# Mutations in a minibinder against a tetratricopeptide repeat protein

The target was a tetratricopeptide repeat protein.

Target sequence: MAEIGRGMELGQRGERDAAREVFAGVWDRLGADGDPFHICALAHSMADVQDDPREELVWDLRALEAADLVSDERARLAGVASPVAAFYPSLHLNLGDVYRRLGEWDLARAHLARGLDAVGALGDDGYGQLIKGGLDRLAQRLAERSGEPLSGPPSGPPAEPTEVNGPASA

Starting binder sequence: PSARERAEAILFEQMKAALEKAKRRHRAYLNGISADDVDDEDNAPLNEEQFEDVVAGLKFQISLVGYPVYMENFLSLL

Predicted complex (target, then binder):
Amino acid sequence: MAEIGRGMELGQRGERDAAREVFAGVWDRLGADGDPFHICALAHSMADVQDDPREELVWDLRALEAADLVSDERARLAGVASPVAAFYPSLHLNLGDVYRRLGEWDLARAHLARGLDAVGALGDDGYGQLIKGGLDRLAQRLAERSGEPLSGPPSGPPAEPTEVNGPASA
Amino acid sequence: PSARERAEAILFEQMKAALEKAKRRHRAYLNGISADDVDDEDNAPLNEEQFEDVVAGLKFQISLVGYPVYMENFLSLL
């Protein structure tokens, strides 16, 4: 877990190649018998430092798959105050956003729906409010895609969600 | 303040409180308090490896929200 935290710090500083190298080393060590919580955290963090959305998708899918194996007790021992059920709105938001960027509109809408179905596990705290805001923004972008005529390029907003996981702009 | 700004402040205070709790549990370990000396498992002492795991878990939880500014704010507390 400490190495995953170090990779996150490298990514935060913009050292994305170094962050990917750290995360790749952790991935090789985890193997099939690795702790599912470490696998989930690693895959989510690796997705955040990808430049190619097709690679980002692979890692986002791995994070979602690993979350199914994480127990609430395991997450609590790692200092996570929420139940594992509270991870799913964010994990689905990430998949919805990356599928949207890849032009996979039906898959993006499916993950939006799953994220919205999971919001009952979020509290009324800051974490829950920010994740719900992200899901609302994804919903707006998918609705705009459905309602836009095909006659011209879409107007891009000046704010931009290249750092996925919800509220890039308010 | 906007609803978003209020949510951001609440998140920061939550993460700050969680980090302070982890620091207290680590100090309890350094002061020789054993897990048998506490009634509440949530306040059990953290050895060095456990403390590092908790700090990384808090970083992970912040990363699920997705904005770099929240991580920068948390790292400033370390």

All structures and binding effects below were predicted rather than measured, and experiments might show otherwise.

## The second helix and its neighbours

Design 1 combined R4H and L64P, which probably impaired binding severely relative to the starting sequence, the initial working design. Binder Arg4, in the first helix, had sat near the like-charged target Arg137. Binder Leu64, in the second, had nestled against target His44, Phe87, Ser90 and Tyr127, with a backbone hydrogen bond to Ser90. The variant could not be placed reliably. Proline may have distorted the helix, although its effect was not separated from that of R4H. Neither mutation was kept.

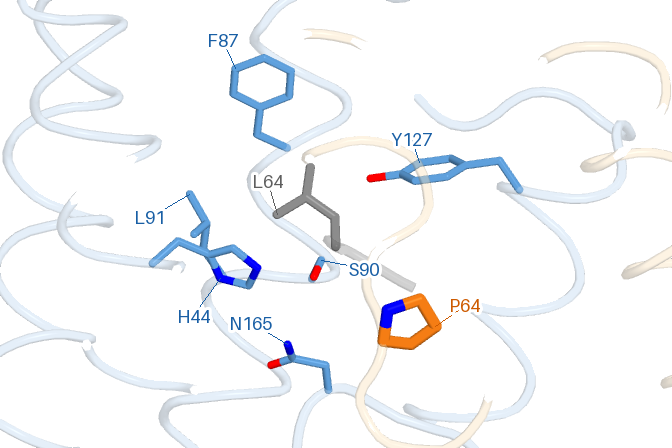
L64P laid onto the earlier pose, with the old side chain gray, the new one orange and target residues including His44, Phe87, Ser90 and Tyr127 blue. Dashes in these pictures mark polar contacts in a single prediction; the discussion ignores those that don't recur across predictions.

In design 2, A56L left the binder's predicted hold much tighter than that of the working design. Binder Ala56, in the second helix, had touched target Met1, whereas leucine rested against Ile4 in a target helix. The larger nonpolar side chain plausibly covered this hydrophobic surface more fully. A56L entered the working design.

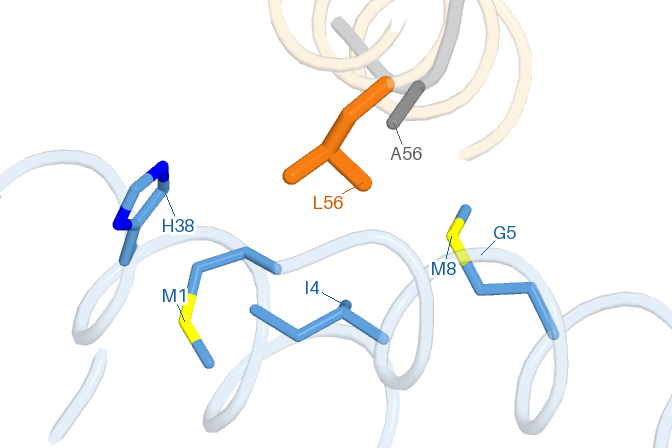
A56L with target Met1, Ile4, Gly5, Met8 and His38.

Design 3 carried K59R; relative to the working design, predicted binding was essentially unchanged. Arginine preserved the packing of binder Lys59 against target Met8 and its salt bridge to target Glu9, and also reached Gly5. The pose shifted, bringing binder Tyr67 against target Gln12 but costing some first-helix packing and a salt bridge between binder Glu41 and target Arg76. Either positive side chain appeared adequate, and lysine stayed.

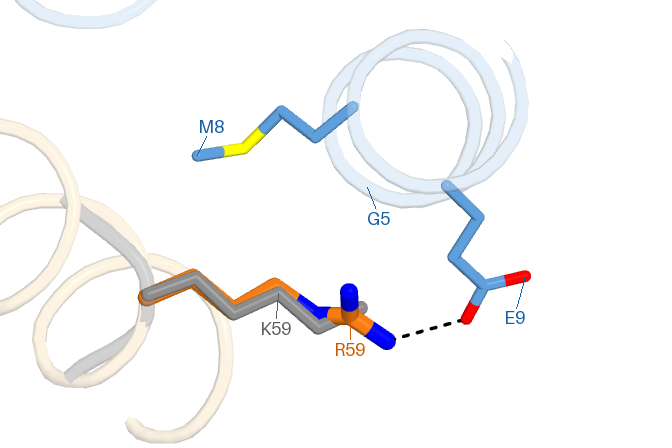
K59R with target Gly5, Met8 and Glu9.

In design 4, L56K probably weakened binding greatly. Lysine gave up the leucine's contact with target Ile4 and lay against target Met1 and His38, hydrogen bonding to the latter. Losses elsewhere included the salt bridge from binder Lys59 to target Glu9 and a hydrogen bond from binder Ser63 to target His44. Together with the alanine result, this suggested that position 56 needed nonpolar character as well as reach. Leucine was retained.

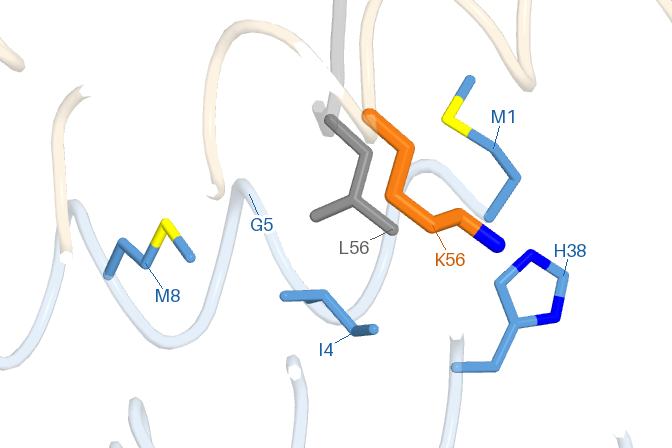
L56K beside target Met1, Ile4, Met8 and His38.

In design 5, Q61R and L64E left the modelled hold far looser than in the working design. Binder residue 61 moved from target Val80 to Tyr127 as the pose shifted. Glutamate at binder position 64 hydrogen bonded to target His44 and still touched Tyr127, but lost the leucine's contacts with Phe87 and Ser90. A charge in this largely aromatic site may have been costly, though Q61R could also have contributed. Both were dropped.

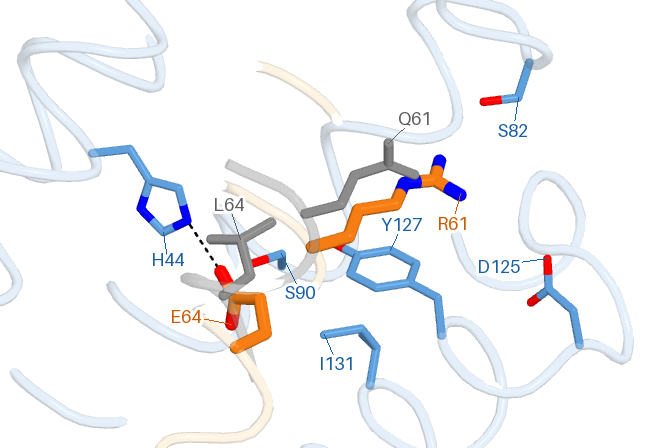
L64E and Q61R, with the old binder laid onto the new pose, near target His44, Ser90, Asp125 and Tyr127.

Design 6 introduced G66K and Y67S into the loop after the second helix; computed binding stayed about level with the working design. Binder Gly66 had only grazed the target's proline-rich tail, whereas lysine formed a salt bridge with target Asp48. Serine gave up the contact of binder Tyr67 with target Pro153, and binder Ile10 and Gln14 lost contact with target Asp125. Gains and losses may have cancelled, and the pair was not adopted.

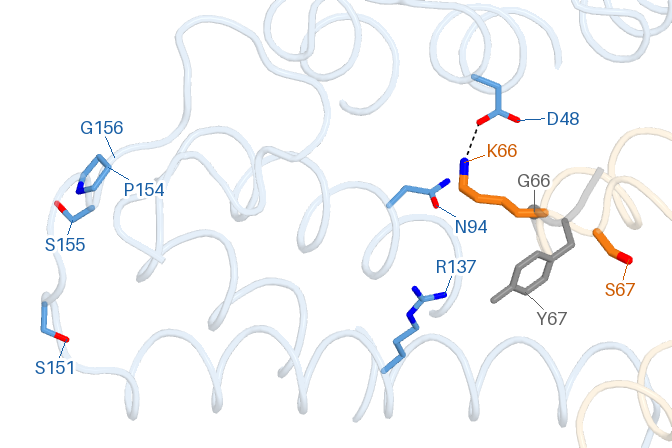
G66K and Y67S with target residues including Asp48, Asn94, Arg137 and Pro154.

In design 7, F60T and L64W probably impaired binding by a wide margin. Binder Phe60 had fitted among target Phe37, Cys40, Ala41, His44 and Phe87, of which threonine reached only Ala41. In a shifted pose, binder Trp64 met target His44, Phe87 and Tyr127 and hydrogen bonded to His44, but lacked the leucine's contacts with Ser90. An underfilled site at 60, crowding at 64, or both could have been responsible. The working design stood.

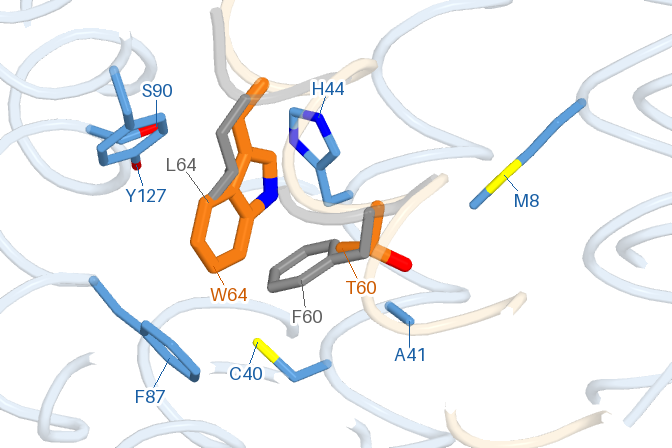
F60T and L64W among target Cys40, Ala41, His44, Phe87, Ser90 and Tyr127.

## The outer helices and connecting loops

In design 8, Y67S and E72R left the expected hold much as it was. Binder Ser67 again found no stable partner in place of target Pro153. In the third helix, binder Arg72 leaned on target Gln12, which glutamate had scarcely reached. The first helix gained a contact with target Leu130 but lost those of Ile10 and Gln14 with target Asp125. The exchange brought no evident benefit and was not carried forward.

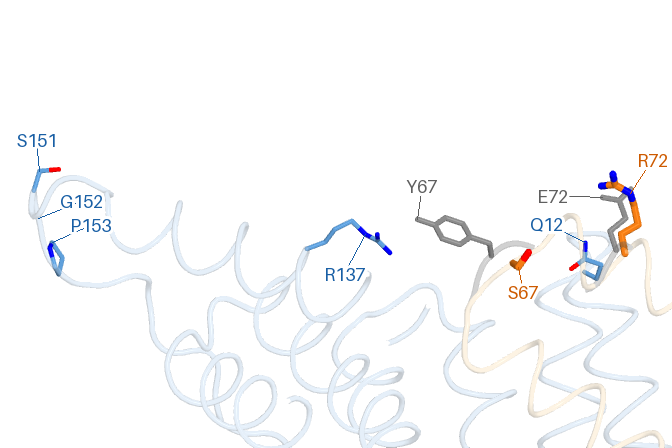
Y67S and E72R with target Gln12, Arg137 and Pro153.

Design 9 carried I10Q; against the working design, predicted binding improved. Like isoleucine, glutamine at this first-helix position lay against target Asp125 and Gly126, but it added a hydrogen bond to the Gly126 backbone. An amide seemed well suited to the main chain that glycine leaves accessible, even though binder Leu11 lost its packing there. I10Q joined A56L in the working design.

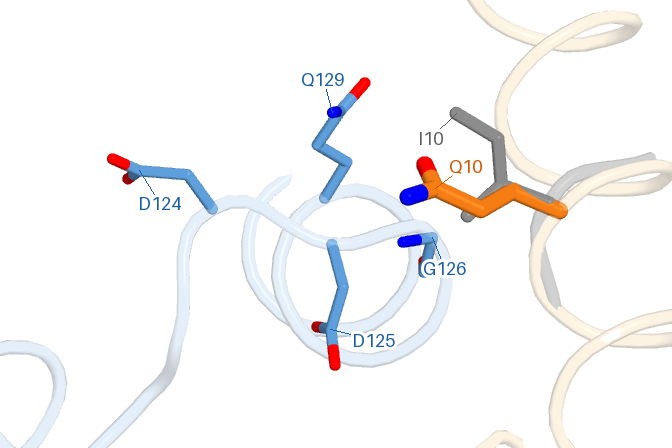
I10Q with target Asp124, Asp125, Gly126 and Gln129.

In design 10, D42Y probably made little difference to binding. Binder Asp42, in the loop before the second helix, had formed a salt bridge with target Arg76. Tyrosine instead lay across target Arg76 and Leu77, while binder Glu41 came near the similarly charged target Glu73. The new packing may have offset the poorer electrostatics. Aspartate remained.

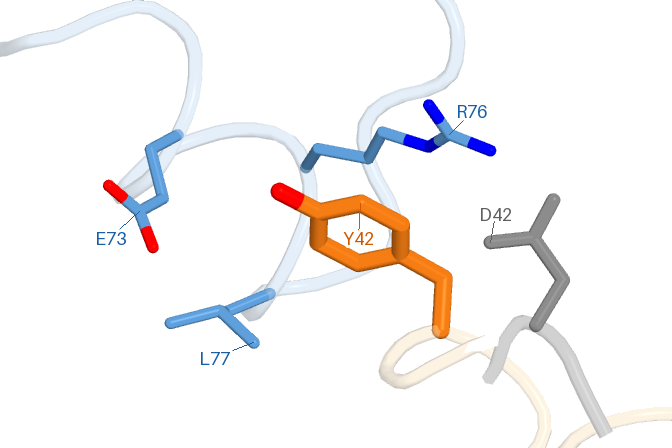
D42Y with target Glu73, Arg76 and Leu77.

In design 11, R4Y left the predicted grip comparable to that of the working design. Binder Arg4 had merely brushed target Leu130, whereas tyrosine settled against Leu130 and Pro161. However, binder Ala7 lost contact with target Gly126, and binder Tyr67 lost a hydrogen bond to target Arg137. The added aromatic surface apparently gave no net gain, and R4Y was set aside.

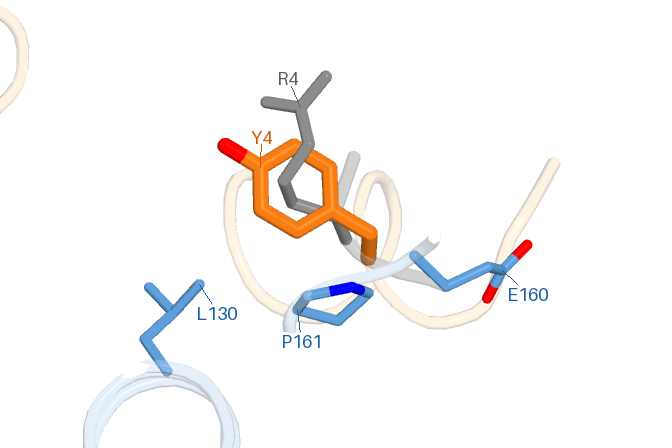
R4Y with target Leu130, Glu160 and Pro161.

Design 12 paired Q14R in the first helix with Y70V in the third; relative to the working design, modelled binding improved. Binder Arg14 only skimmed target Asp125, to which glutamine had hydrogen bonded. Binder Val70 gave up the tyrosine's contact with target Leu130, and binder Tyr67 now packed there. These changes, mostly losses, did not readily explain the improvement, and neither mutation was tested alone. Both entered the working design.

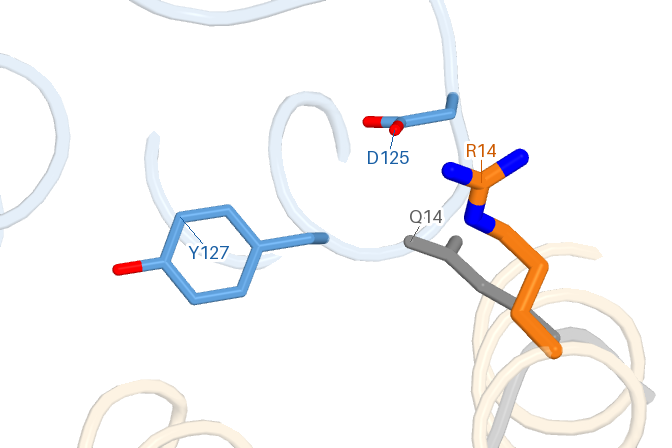
Q14R with target Asp125 and Tyr127.

In design 13, E72A probably had no appreciable effect on binding. Glutamate and alanine at this binder position both made only marginal contact with target Gln12. As with the arginine in design 8, the result suggested a tolerant site at the edge of the interface. Glutamate was kept.

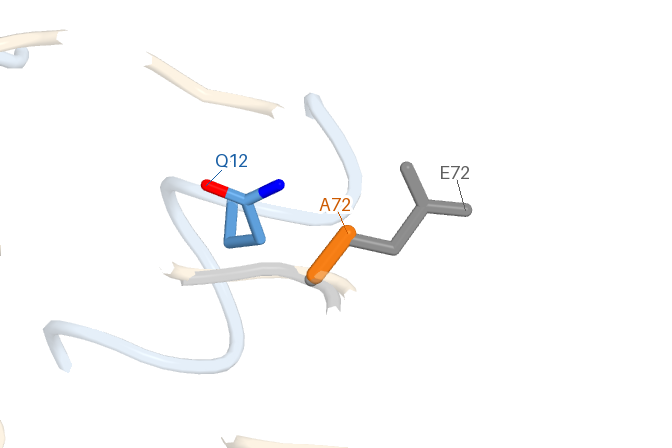
E72A beside target Gln12.

## Positions facing the target's aromatic residues

In design 14, F60N left the computed hold looser than in the working design. Binder Asn60 kept the contact with target Ala41 but lost Phe37, Cys40, His44 and Phe87, as threonine had in design 7. Here the mutation was isolated, supporting the inference that a small polar side chain could not replace the phenyl ring in this mostly hydrophobic site. Phenylalanine stayed.

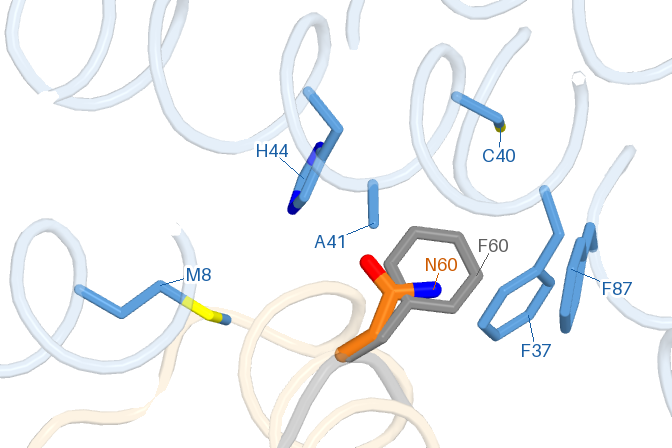
F60N among target Phe37, Cys40, Ala41, His44 and Phe87.

Design 15 carried L11Y; compared with the working design, predicted binding deteriorated. Binder Leu11 had lightly touched target Gly126, Tyr127 and Leu130. Tyrosine packed more firmly against Gly126 and Tyr127, but binder Gln10 lost its own packing on target Gly126. The bulkier ring may have disturbed its neighbour's fit, and the mutation was not retained.

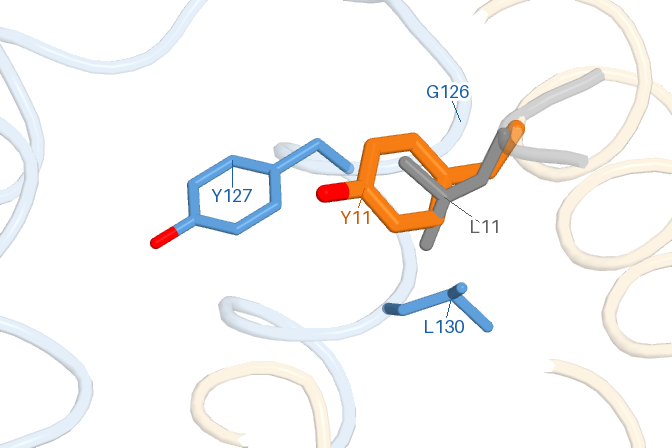
L11Y with target Gly126, Tyr127 and Leu130.

## The whole interface

The best design overall was design 12, which carried A56L, I10Q, Q14R and Y70V. It was predicted to bind far better than the starting sequence, with a confidently modelled interface.

Final binder sequence: PSARERAEAQLFERMKAALEKAKRRHRAYLNGISADDVDDEDNAPLNEEQFEDVVLGLKFQISLVGYPVVMENFLSLL

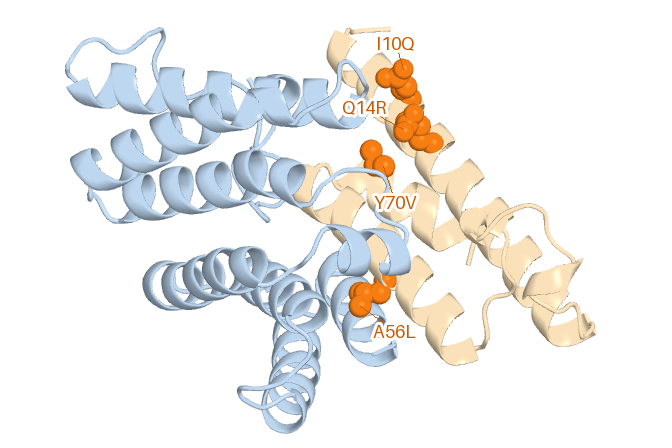
The final complex, with the target pale blue, the binder pale orange and side chains that differ from the start as orange spheres.

The predictions favored a nonpolar face on the binder's second helix, with leucine at 56 against target Ile4 and phenylalanine at 60 among target Phe37, His44 and Phe87. Leucine at 64 also appeared important, although it was only ever replaced alongside another mutation. Polar contacts bordered this face: binder Asp53 paired with target His38 and Arg74, binder Ser63 with target His44, and lysine or arginine at 59 with target Glu9. On the outer helices, the predictions favored glutamine at 10, bonded to the backbone of target Gly126, and the combination of binder Arg14 and Val70.

They disfavored alanine or lysine at binder position 56, small polar residues at 60, tyrosine at 11, and the designs bearing proline, glutamate or tryptophan at 64. New contacts at positions 4, 42, 66 and 72 brought no clear predicted gain, so an added contact was best weighed against whatever was lost elsewhere in the interface.